Student: The very first residue of this target, a methionine, lies inside the binding site instead of dangling free. The target is a bacterial antibiotic biosynthesis monooxygenase, and the binder is a nanobody. Here are the two chains.

Target sequence: MAIVMVSDAGTDTVEQYDQIINQLDEAGYGNPQGRLSHTAALKDNGSYFVVDVWESAEDLERFAQVLVPLIEAVGGVAPDLKISPLHSMINGR

Starting nanobody: QVQLVESGGGLVQPGGSLRLSCAASGFYLFIYENYWVRQAPGKGPEWLSHMSLSGSTKKYTDSVKGRFTISRDNAKNTLYLQMNSLKPDDTAVYYCVAEFPLSEGTKYWGQGTQVTVSS

Co-folded model of the target and the binder:
């Protein structure tokens, strides 16, 4: 069952986000199995939140085991996560 | 390997306090829904407390509300249950449970720790 994940980074910086993305790419996880889309948005406080769509909760669970150590390595904190069933996905042109 | 290990149980007098610990390995507790469940002899499981994903929400069943507090230390990857004002009716095996949201039927359970409240 496909899911939507919203991850609010709290006060973590966009620079930390960019470092994590680079480290994921270097580790071969730039296109993790089962992630259908990834968007990161700026917040008014200079932090960010992420909206992902995943083919399954199990794919996200597996990816999280790689991601969390990288968040810790750049001095990030545990994000605020919300996970819900995908109801509809409409892609732009 | 995914594993949850409870500790901190024991014998305590009525009115006493205990703090239970649940150490997780092989996964990060803060990305899971976390629960404390107890089972007394001859009874079905009672789901006492729930900490939502990322710890933003904590819920308790009426029988323990105000006496028990769920908490988590993400750096130690450990879930806690602080139990105050213990009563003989609190005697049970206590389990921690972790469930990834929307994962089909998968729950991870510890082996449990015995709490006995008796004079």
């Amino acid at each position: 069952m496909a899911i939507v994940m919203v991850s609010d980074a709290g006060t973590d910086t966009v620079e930390q986000y960019d470092q994590i993305i680079n480290q994921l790419d270097e580790a071969g996880y730039g296109n993790p199995q089962g992630r259908l889309s990834h968007t990161a948005a700026l917040k008014d406080n200079g932090s960010y939140f992420v909206v992902d769509v995943w083919e399954s909760a199990e794919d996200l669970e597996r990816f999280a085991q790689v991601l969390v150590p990288l968040i810790e390595a750049v001095g990030g904190v545990a994000p605020d996560l919300k996970i819900s069933p995908l109801h509809s996905m409409i892609n732009g042109r | 390997q995914v594993q949850l290990v409870e500790s901190g149980g024991g014998l305590v007098q009525p009115g006493g306090s205990l703090r239970l610990s649940c150490a997780a390995s092989g996964f990060y507790l803060f990305i899971y829904e976390n629960y404390w469940v107890r089972q007394a002899p001859g009874k079905g499981p009672e789901w006492l407390s729930h900490m939502s994903l990322s710890g933003s929400t904590k819920k308790y069943t009426d029988s323990v509300k105000g006496r028990f507090t769920i908490s988590r230390d993400n750096a130690k990857n450990t879930l806690y249950l602080q139990m105050n004002s213990l009563k003989p009716d609190d005697t049970a095996v206590y389990y921690c449970v972790a469930e990834f949201p929307l994962s089909e039927g998968t729950k991870y359970w510890g082996q449990g720790t015995q709490v006995t409240v008796s004079s």

What does the nanobody find there?

Tutor: A greasy patch with a charged rim. Target residues Met1, Ile3, Leu81, Ile83 and Pro85 offer hydrophobic surface, while Glu58, Glu61 and Asp80 bring negative charge. The binder's third loop (CDR3) covers the Met1 end and the helix carrying Ala57 to Glu61; its first loop (CDR1) covers Val68 and the Ala78 to Leu81 stretch; its second (CDR2) sits by Asp80 to Ile83. Numbers simply count along each chain, not by an antibody scheme. All of this, structures and binding effects alike, comes from a model's predictions; nothing was measured at the bench.

Student: Start with CDR3. What do F100D and L102G do together?

Tutor: The variant ranks far worse in the predictions, so the parent sequence is unchanged. Phe100 lies against target Ala57, Leu60, Glu61 and Ile83, and Leu102 covers Met1, Ile3, Ile83, Ser84 and Pro85. With both replaced, the model finds no placement it trusts, so there are no new contacts to read. Probably the pair gives up too much greasy surface, since aspartate is charged and glycine has no side chain.

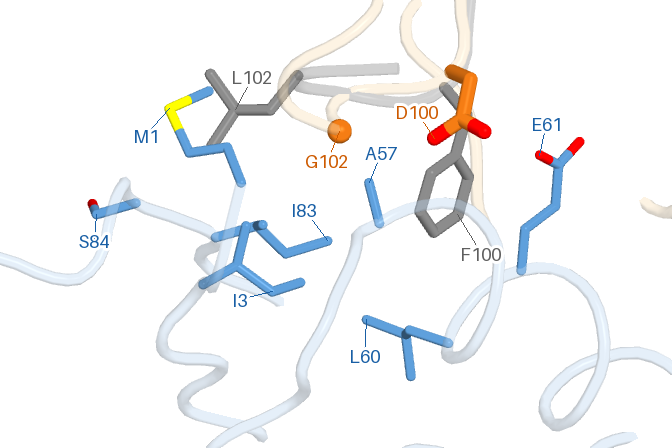
The F100D and L102G substitutions near target residues Ala57, Glu61, Ile83 and Met1, with old side chains gray, new ones orange and the target's residues blue. These views use one predicted model apiece and draw its polar contacts as dashes; a bond that most other predictions lack is treated as absent in the text.

Student: And P101D with Y108W, in the same loop?

Tutor: The predicted effect is strongly negative, and the parent sequence stays. Pro101 rests on target Ile83, whereas Tyr108 only grazes Glu61. Again the model gives no reliable pose. A charged aspartate is a poor match for greasy Ile83, which may be the cause, but the pair doesn't separate the two substitutions.

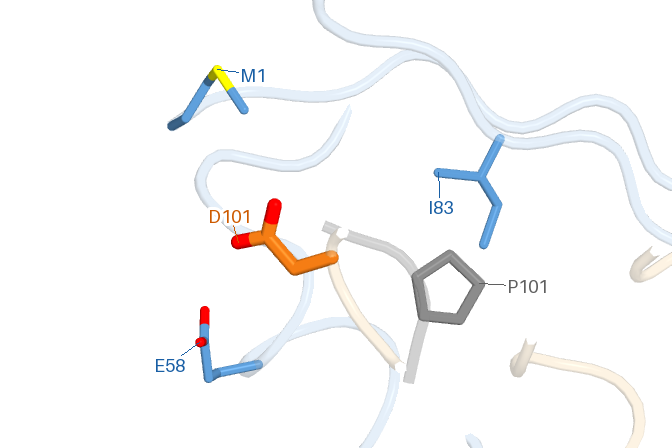
The P101D substitution near target residues Met1, Glu58 and Ile83.

Student: What about I31M in CDR1 combined with F100E in CDR3?

Tutor: The modelled interaction gets weaker, and the parent sequence holds. Ile31 sits on target Leu81; Met31 moves to Leu60 and Glu61. Glu100 keeps no lasting contact where Phe100 had four. The whole pose shifts: binder Arg72 gains a salt bridge with Asp80, but Pro101 leaves Ile83 and Ser103 loses its hydrogen bond to Glu58. A likely factor is that a negative side chain is unwelcome near Glu58 and Glu61.

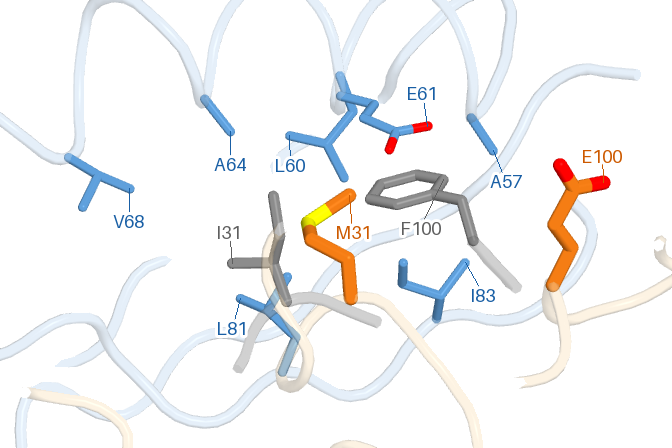
The I31M and F100E substitutions near target residues Ala57, Leu60, Glu61 and Leu81.

Student: Now a single substitution, F27S, at the start of CDR1.

Tutor: This one ranks better in the predictions, so Ser27 joins the parent sequence. Both Phe27 and Ser27 make only slight contact with target Gln65, and the hydrogen bond from Ser103 to Glu58 disappears, so the contacts don't explain the gain. Perhaps a small polar side chain is simply more at ease than a bulky ring at this edge.

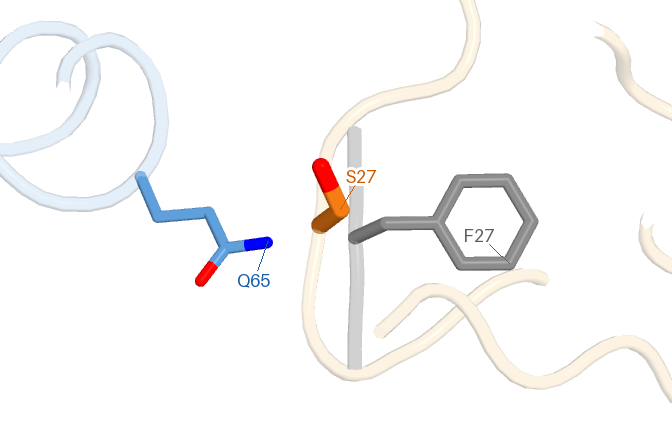
The F27S substitution near target residue Gln65.

Student: Does F100L alongside P101D work on that parent?

Tutor: It is expected to hurt badly, and the parent sequence remains. Phe100's four contacts and Pro101's hold on target Ile83 can't be compared with anything, because the model offers no dependable pose. Leucine is still greasy, so aspartate at 101 is the likelier suspect, though this pair alone can't show it.

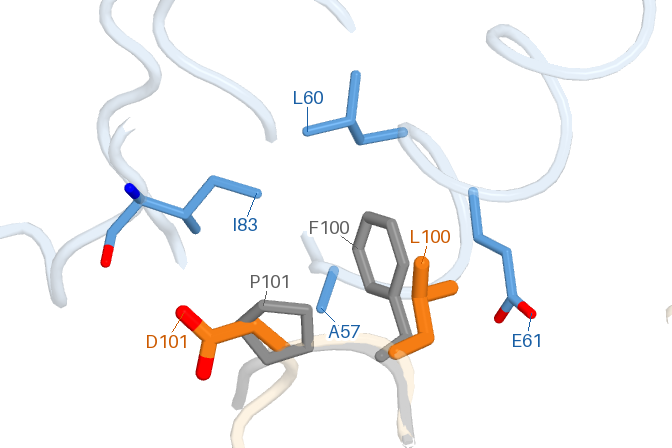
The F100L and P101D substitutions near target residues Ala57, Leu60, Glu61 and Ile83.

Student: Then F100L with L102F instead?

Tutor: The modelled interaction gets stronger, and both substitutions are carried forward. Leu100 packs against target Ala57, Glu58 and Glu61, giving up Leu60 and Ile83. Phe102 covers the same five residues as Leu102 did: Met1, Ile3, Ile83, Ser84 and Pro85. Tyr28 loses Pro69. One plausible reason is that the larger phenylalanine fills the greasy patch more fully, but the two changes came together and share the credit.

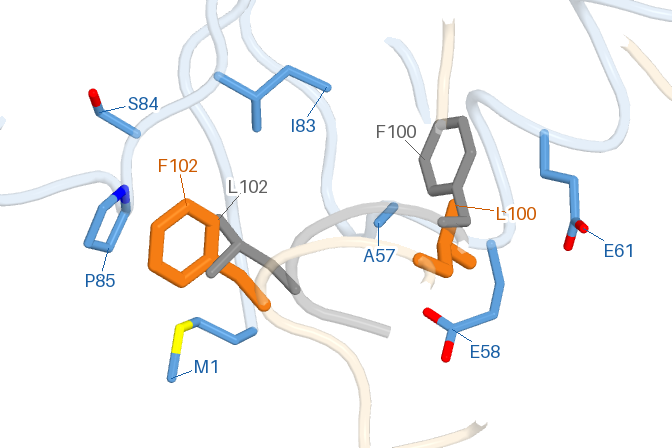
The F100L and L102F substitutions near target residues Met1, Ala57, Glu58, Ile83 and Pro85.

Student: Next, F30W in CDR1 and Y108D in CDR3.

Tutor: The predicted effect is about neutral, so the parent sequence is kept. Trp30 touches the same target residues as Phe30, namely Val68, Ala78, Pro79 and Leu81, and position 108 has no lasting contact either way. Ser103 regains its hydrogen bond to Glu58 while Leu53 lets go of Leu81. Tryptophan, also large and aromatic, seems a fair stand-in here.

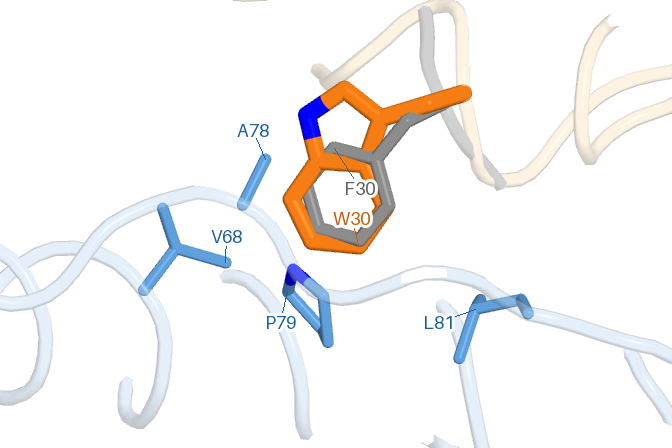
The F30W substitution near target residues Val68, Ala78, Pro79 and Leu81.

Student: What happens with Y28M and I31Y, both in CDR1?

Tutor: The variant ranks far worse by prediction, and the parent sequence stands. Tyr28 lies on target Gln65 and Val68; Met28 keeps only Val68. Tyr31 trades Glu61 for Leu60 and Ala64 while holding Leu81. Nearby, Phe30 loses Val68 and Leu53 loses Leu81. The bulkier Tyr31 may crowd its neighbors, but the pair leaves the blame undivided.

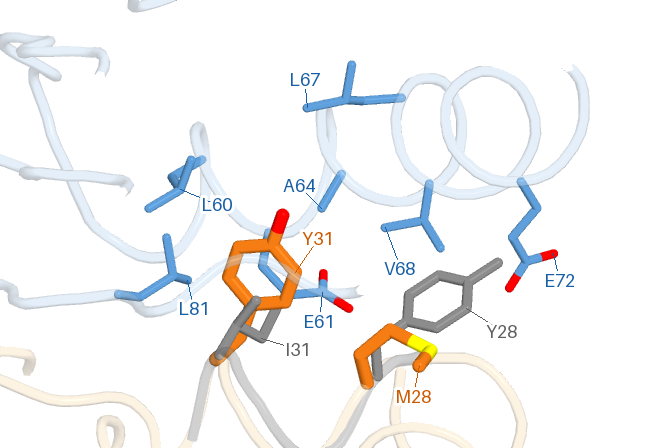
The Y28M and I31Y substitutions near target residues Leu60, Ala64, Val68 and Leu81.

Student: And Y28I with F30D?

Tutor: Expected to hurt, by a large margin; no change to the parent sequence. The contacts at stake are Tyr28's with target Gln65 and Val68, and Phe30's with Val68, Ala78, Pro79 and Leu81. The model can't settle on a pose. A charged aspartate facing that mostly greasy group is a reasonable suspect.

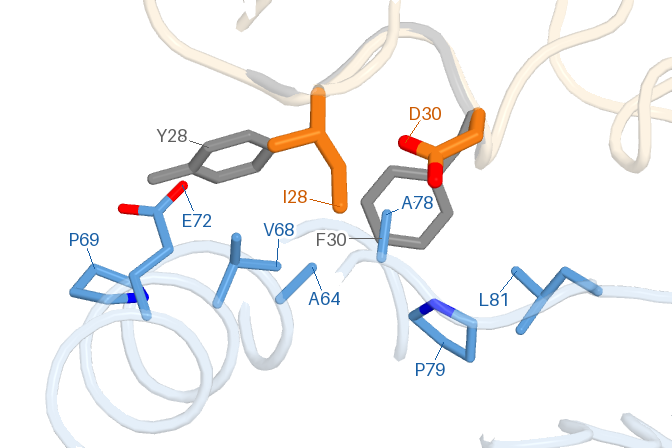
The Y28I and F30D substitutions near target residues Ala64, Val68, Ala78 and Leu81.

Student: Target Glu58 is negative. What does S103K do?

Tutor: Its predicted effect is strongly negative, so Ser103 stays. Yet Lys103 does form a salt bridge with Glu58, where Ser103 had only slight contact, and Tyr28 gains Ala64. The one listed loss is Leu53 on Leu81. These contacts don't account for so large a drop. The lesson is that an added salt bridge doesn't guarantee a better predicted binder.

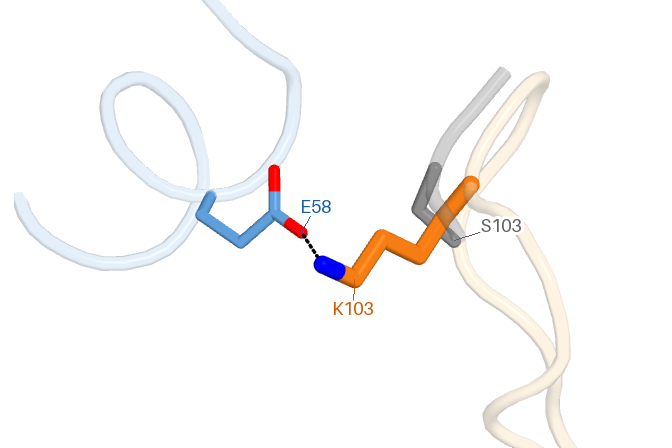
The S103K substitution near target residue Glu58.

Student: Try S54K in CDR2 with L100I in CDR3.

Tutor: The modelled interaction gets much weaker, and the parent sequence is retained. Ser54 sits against target Asp80, but Lys54 finds no lasting contact despite its opposite charge. Ile100 touches the same Ala57, Glu58 and Glu61 as Leu100. Elsewhere Tyr28 gains Ile71 and Ala78, while Phe30 loses Val68, Leu53 loses Leu81 and Pro101 loses Ile83. Those scattered losses fit the result without telling us which substitution caused them.

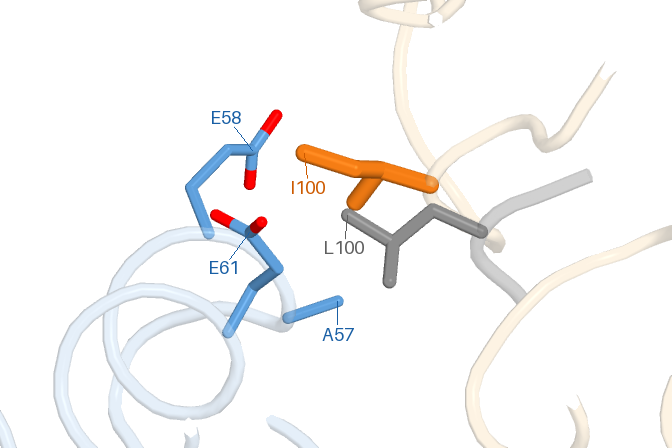
The L100I substitution near target residues Ala57, Glu58 and Glu61.

Student: How about F30Y and E104N?

Tutor: It ranks worse in the predictions; the parent sequence is unaltered. Tyr30 holds target Ala78, Pro79 and Leu81 but loses Val68. Residue 104 merely brushes Glu58 before and after. Tyr108 gains a hydrogen bond to Glu61, which evidently doesn't compensate. Tyrosine's added hydroxyl may be a poor fit for this greasy spot.

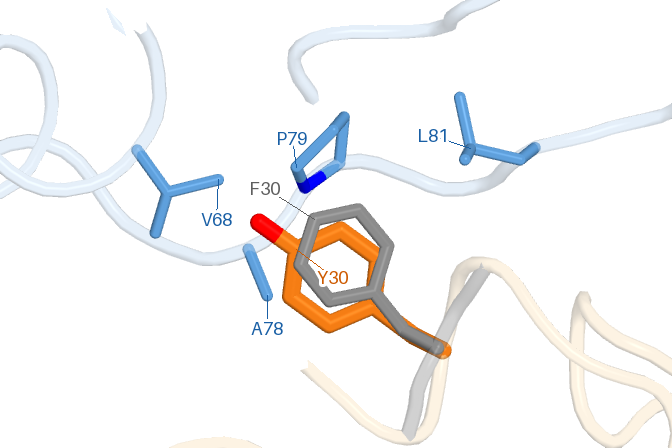
The F30Y substitution near target residues Val68, Ala78, Pro79 and Leu81.

Student: P101V and F102L, then?

Tutor: A large predicted loss, and the parent sequence stays put. Val101 gives up target Ile83 for a glancing touch on Ala57. Leu102 reaches the same five residues as Phe102, though it is smaller and may fill the patch less well. Either change could be responsible.

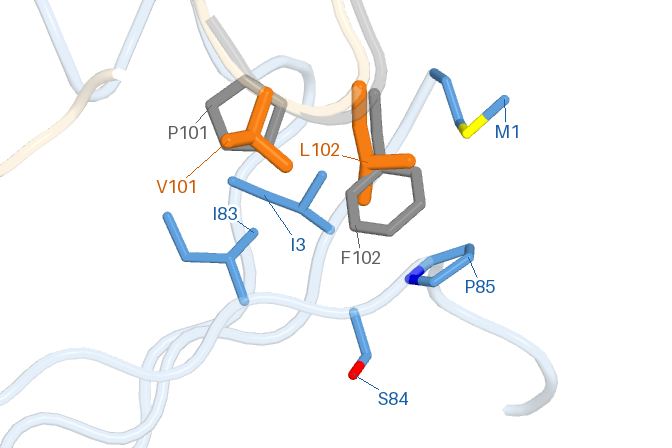
The P101V and F102L substitutions near target residues Met1, Ile3, Ile83 and Pro85.

Student: And F30Y again, now with P101M?

Tutor: Worse once more by prediction, so neither is adopted. This time Tyr30 keeps all four of Phe30's target contacts. Met101 loses Ile83 and only skims Ala57, while Tyr108 again gains its hydrogen bond to Glu61. The lost Ile83 contact is the clearest clue, though not proof against either substitution.

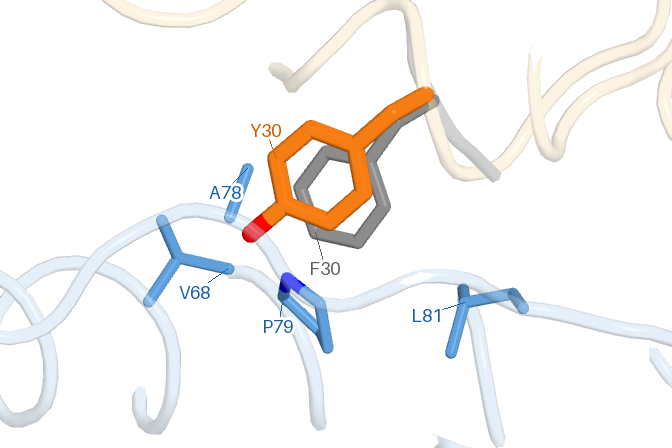
The F30Y substitution near target residues Val68, Ala78, Pro79 and Leu81.

Student: What does L53F in CDR2 do with P101D?

Tutor: It is expected to hurt severely, leaving the parent sequence as it was. Leu53 packs on target Leu81 and Ile83, and Pro101 on Ile83. No trustworthy pose emerges for the variant. Aspartate's charge beside Ile83 is again a likely problem; what Phe53 contributes stays unknown.

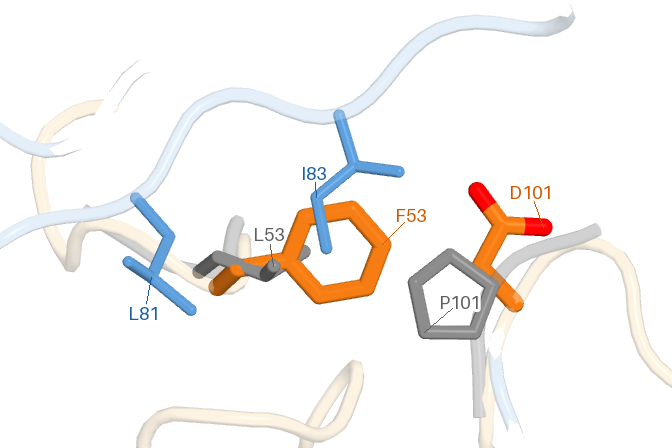
The L53F and P101D substitutions near target residues Leu81 and Ile83.

Student: Staying in CDR2, what about L53N with S54Y?

Tutor: The variant ranks better in the predictions, and both substitutions enter the parent sequence. Asn53 still packs on target Leu81 and Ile83 and adds a backbone-to-backbone hydrogen bond with Ile83. Tyr54 leaves Asp80 for Ser84 and Pro85, where its large ring plausibly adds buried surface. Arg72 gains a salt bridge with Asp80, Tyr28 gains Ala64 and Ile31 gains Leu60; Phe30 loses Pro79. The credit belongs to the pair.

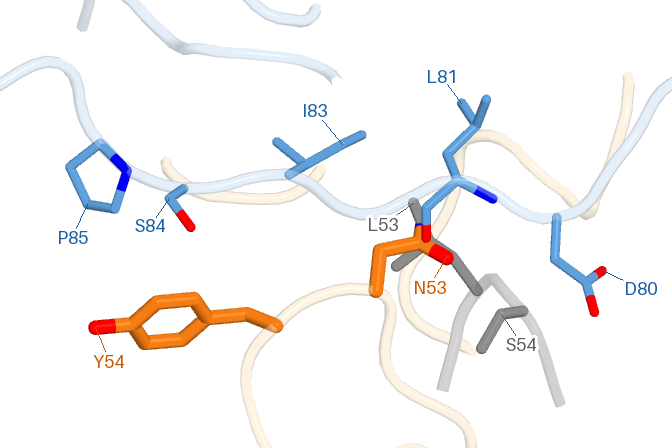
The L53N and S54Y substitutions near target residues Asp80, Leu81, Ile83 and Pro85.

Student: Target Lys82 is close by. What do Y28M and N53D do?

Tutor: The predicted effect is negative and large, so the parent sequence keeps Tyr28 and Asn53. Asp53 does make a salt bridge with Lys82, but it loses Leu81, Ile83 and the backbone hydrogen bond. Met28 keeps Val68 and drops Ala64 and Gln65. Tyr54 also leaves Ser84 and Pro85 for Val6 and Asp80. One new charge pair probably can't repay so many lost contacts.

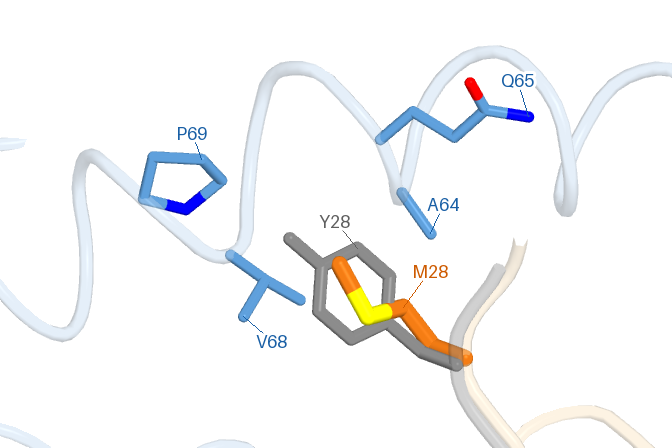
The Y28M substitution near target residues Ala64, Gln65, Val68 and Pro69.

Student: And S27N with Y54W?

Tutor: The modelled interaction gets weaker, so the parent sequence is kept. Ser27 hydrogen-bonds to target Glu61 and Gln65; Asn27's side chain bonds to the backbone of Glu61 and packs on Gln65. Trp54 sits on Lys82 and Ile83 instead of Ser84 and Pro85. New hydrogen bonds appear from Tyr32 to Glu61, Gly55 to Leu81 and Ser56 to Asp80, but Tyr28 loses Gln65, Ile31 loses Leu60 and Asn53 loses Leu81. Tryptophan's extra bulk may disturb the fit.

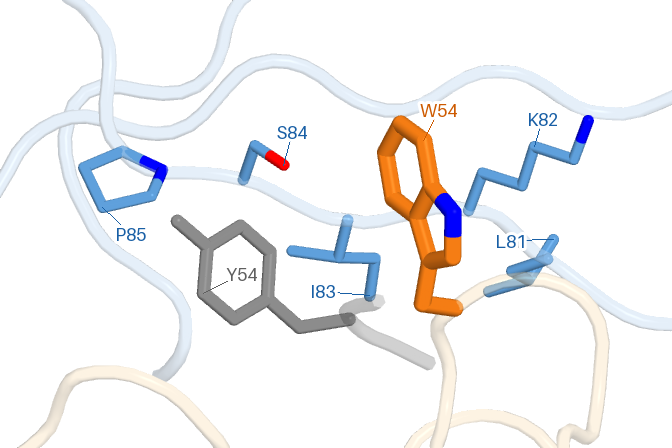
The Y54W substitution near target residues Lys82, Ile83, Ser84 and Pro85.

Student: So which design comes out on top?

Tutor: The one carrying F27S, L53N, S54Y, F100L and L102F. It ranks far better than the start, with a confidently predicted interface.

Best design: QVQLVESGGGLVQPGGSLRLSCAASGSYLFIYENYWVRQAPGKGPEWLSHMSNYGSTKKYTDSVKGRFTISRDNAKNTLYLQMNSLKPDDTAVYYCVAELPFSEGTKYWGQGTQVTVSS

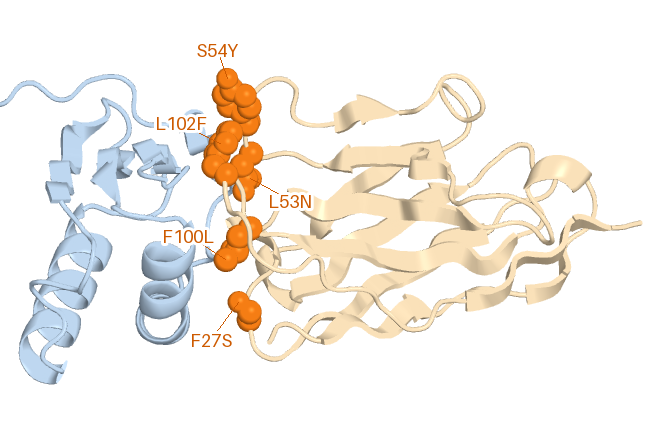
The whole complex, target pale blue and binder pale orange, with the side chains that differ from the start shown as orange spheres.

Student: What does this target want from a binder, then?

Tutor: The predictions favor a greasy core in CDR3. Position 102 wants a large hydrophobic side chain, here phenylalanine, over Met1, Ile3, Ile83 and Pro85. Position 100 suits leucine beside Ala57, Glu58 and Glu61; acids there appear only in losing variants. Proline is the safest choice at 101, since aspartate, valine and methionine all lose, though always in pairs.

In CDR1, keep an aromatic at 30: phenylalanine works, tryptophan looks equivalent, and tyrosine and aspartate occur only in losing pairs. Keep Tyr28 and Ile31 too, with the same caution about pairs. Small, polar Ser27 is favored over phenylalanine on its own evidence.

In CDR2, Asn53 and Tyr54 work as a pair over Leu81, Ile83, Ser84 and Pro85, while Arg72 in the framework answers Asp80. Above all, avoid trading a good fit for charge: S103K gains a salt bridge and still ranks far worse alone, and N53D does no better in its pair.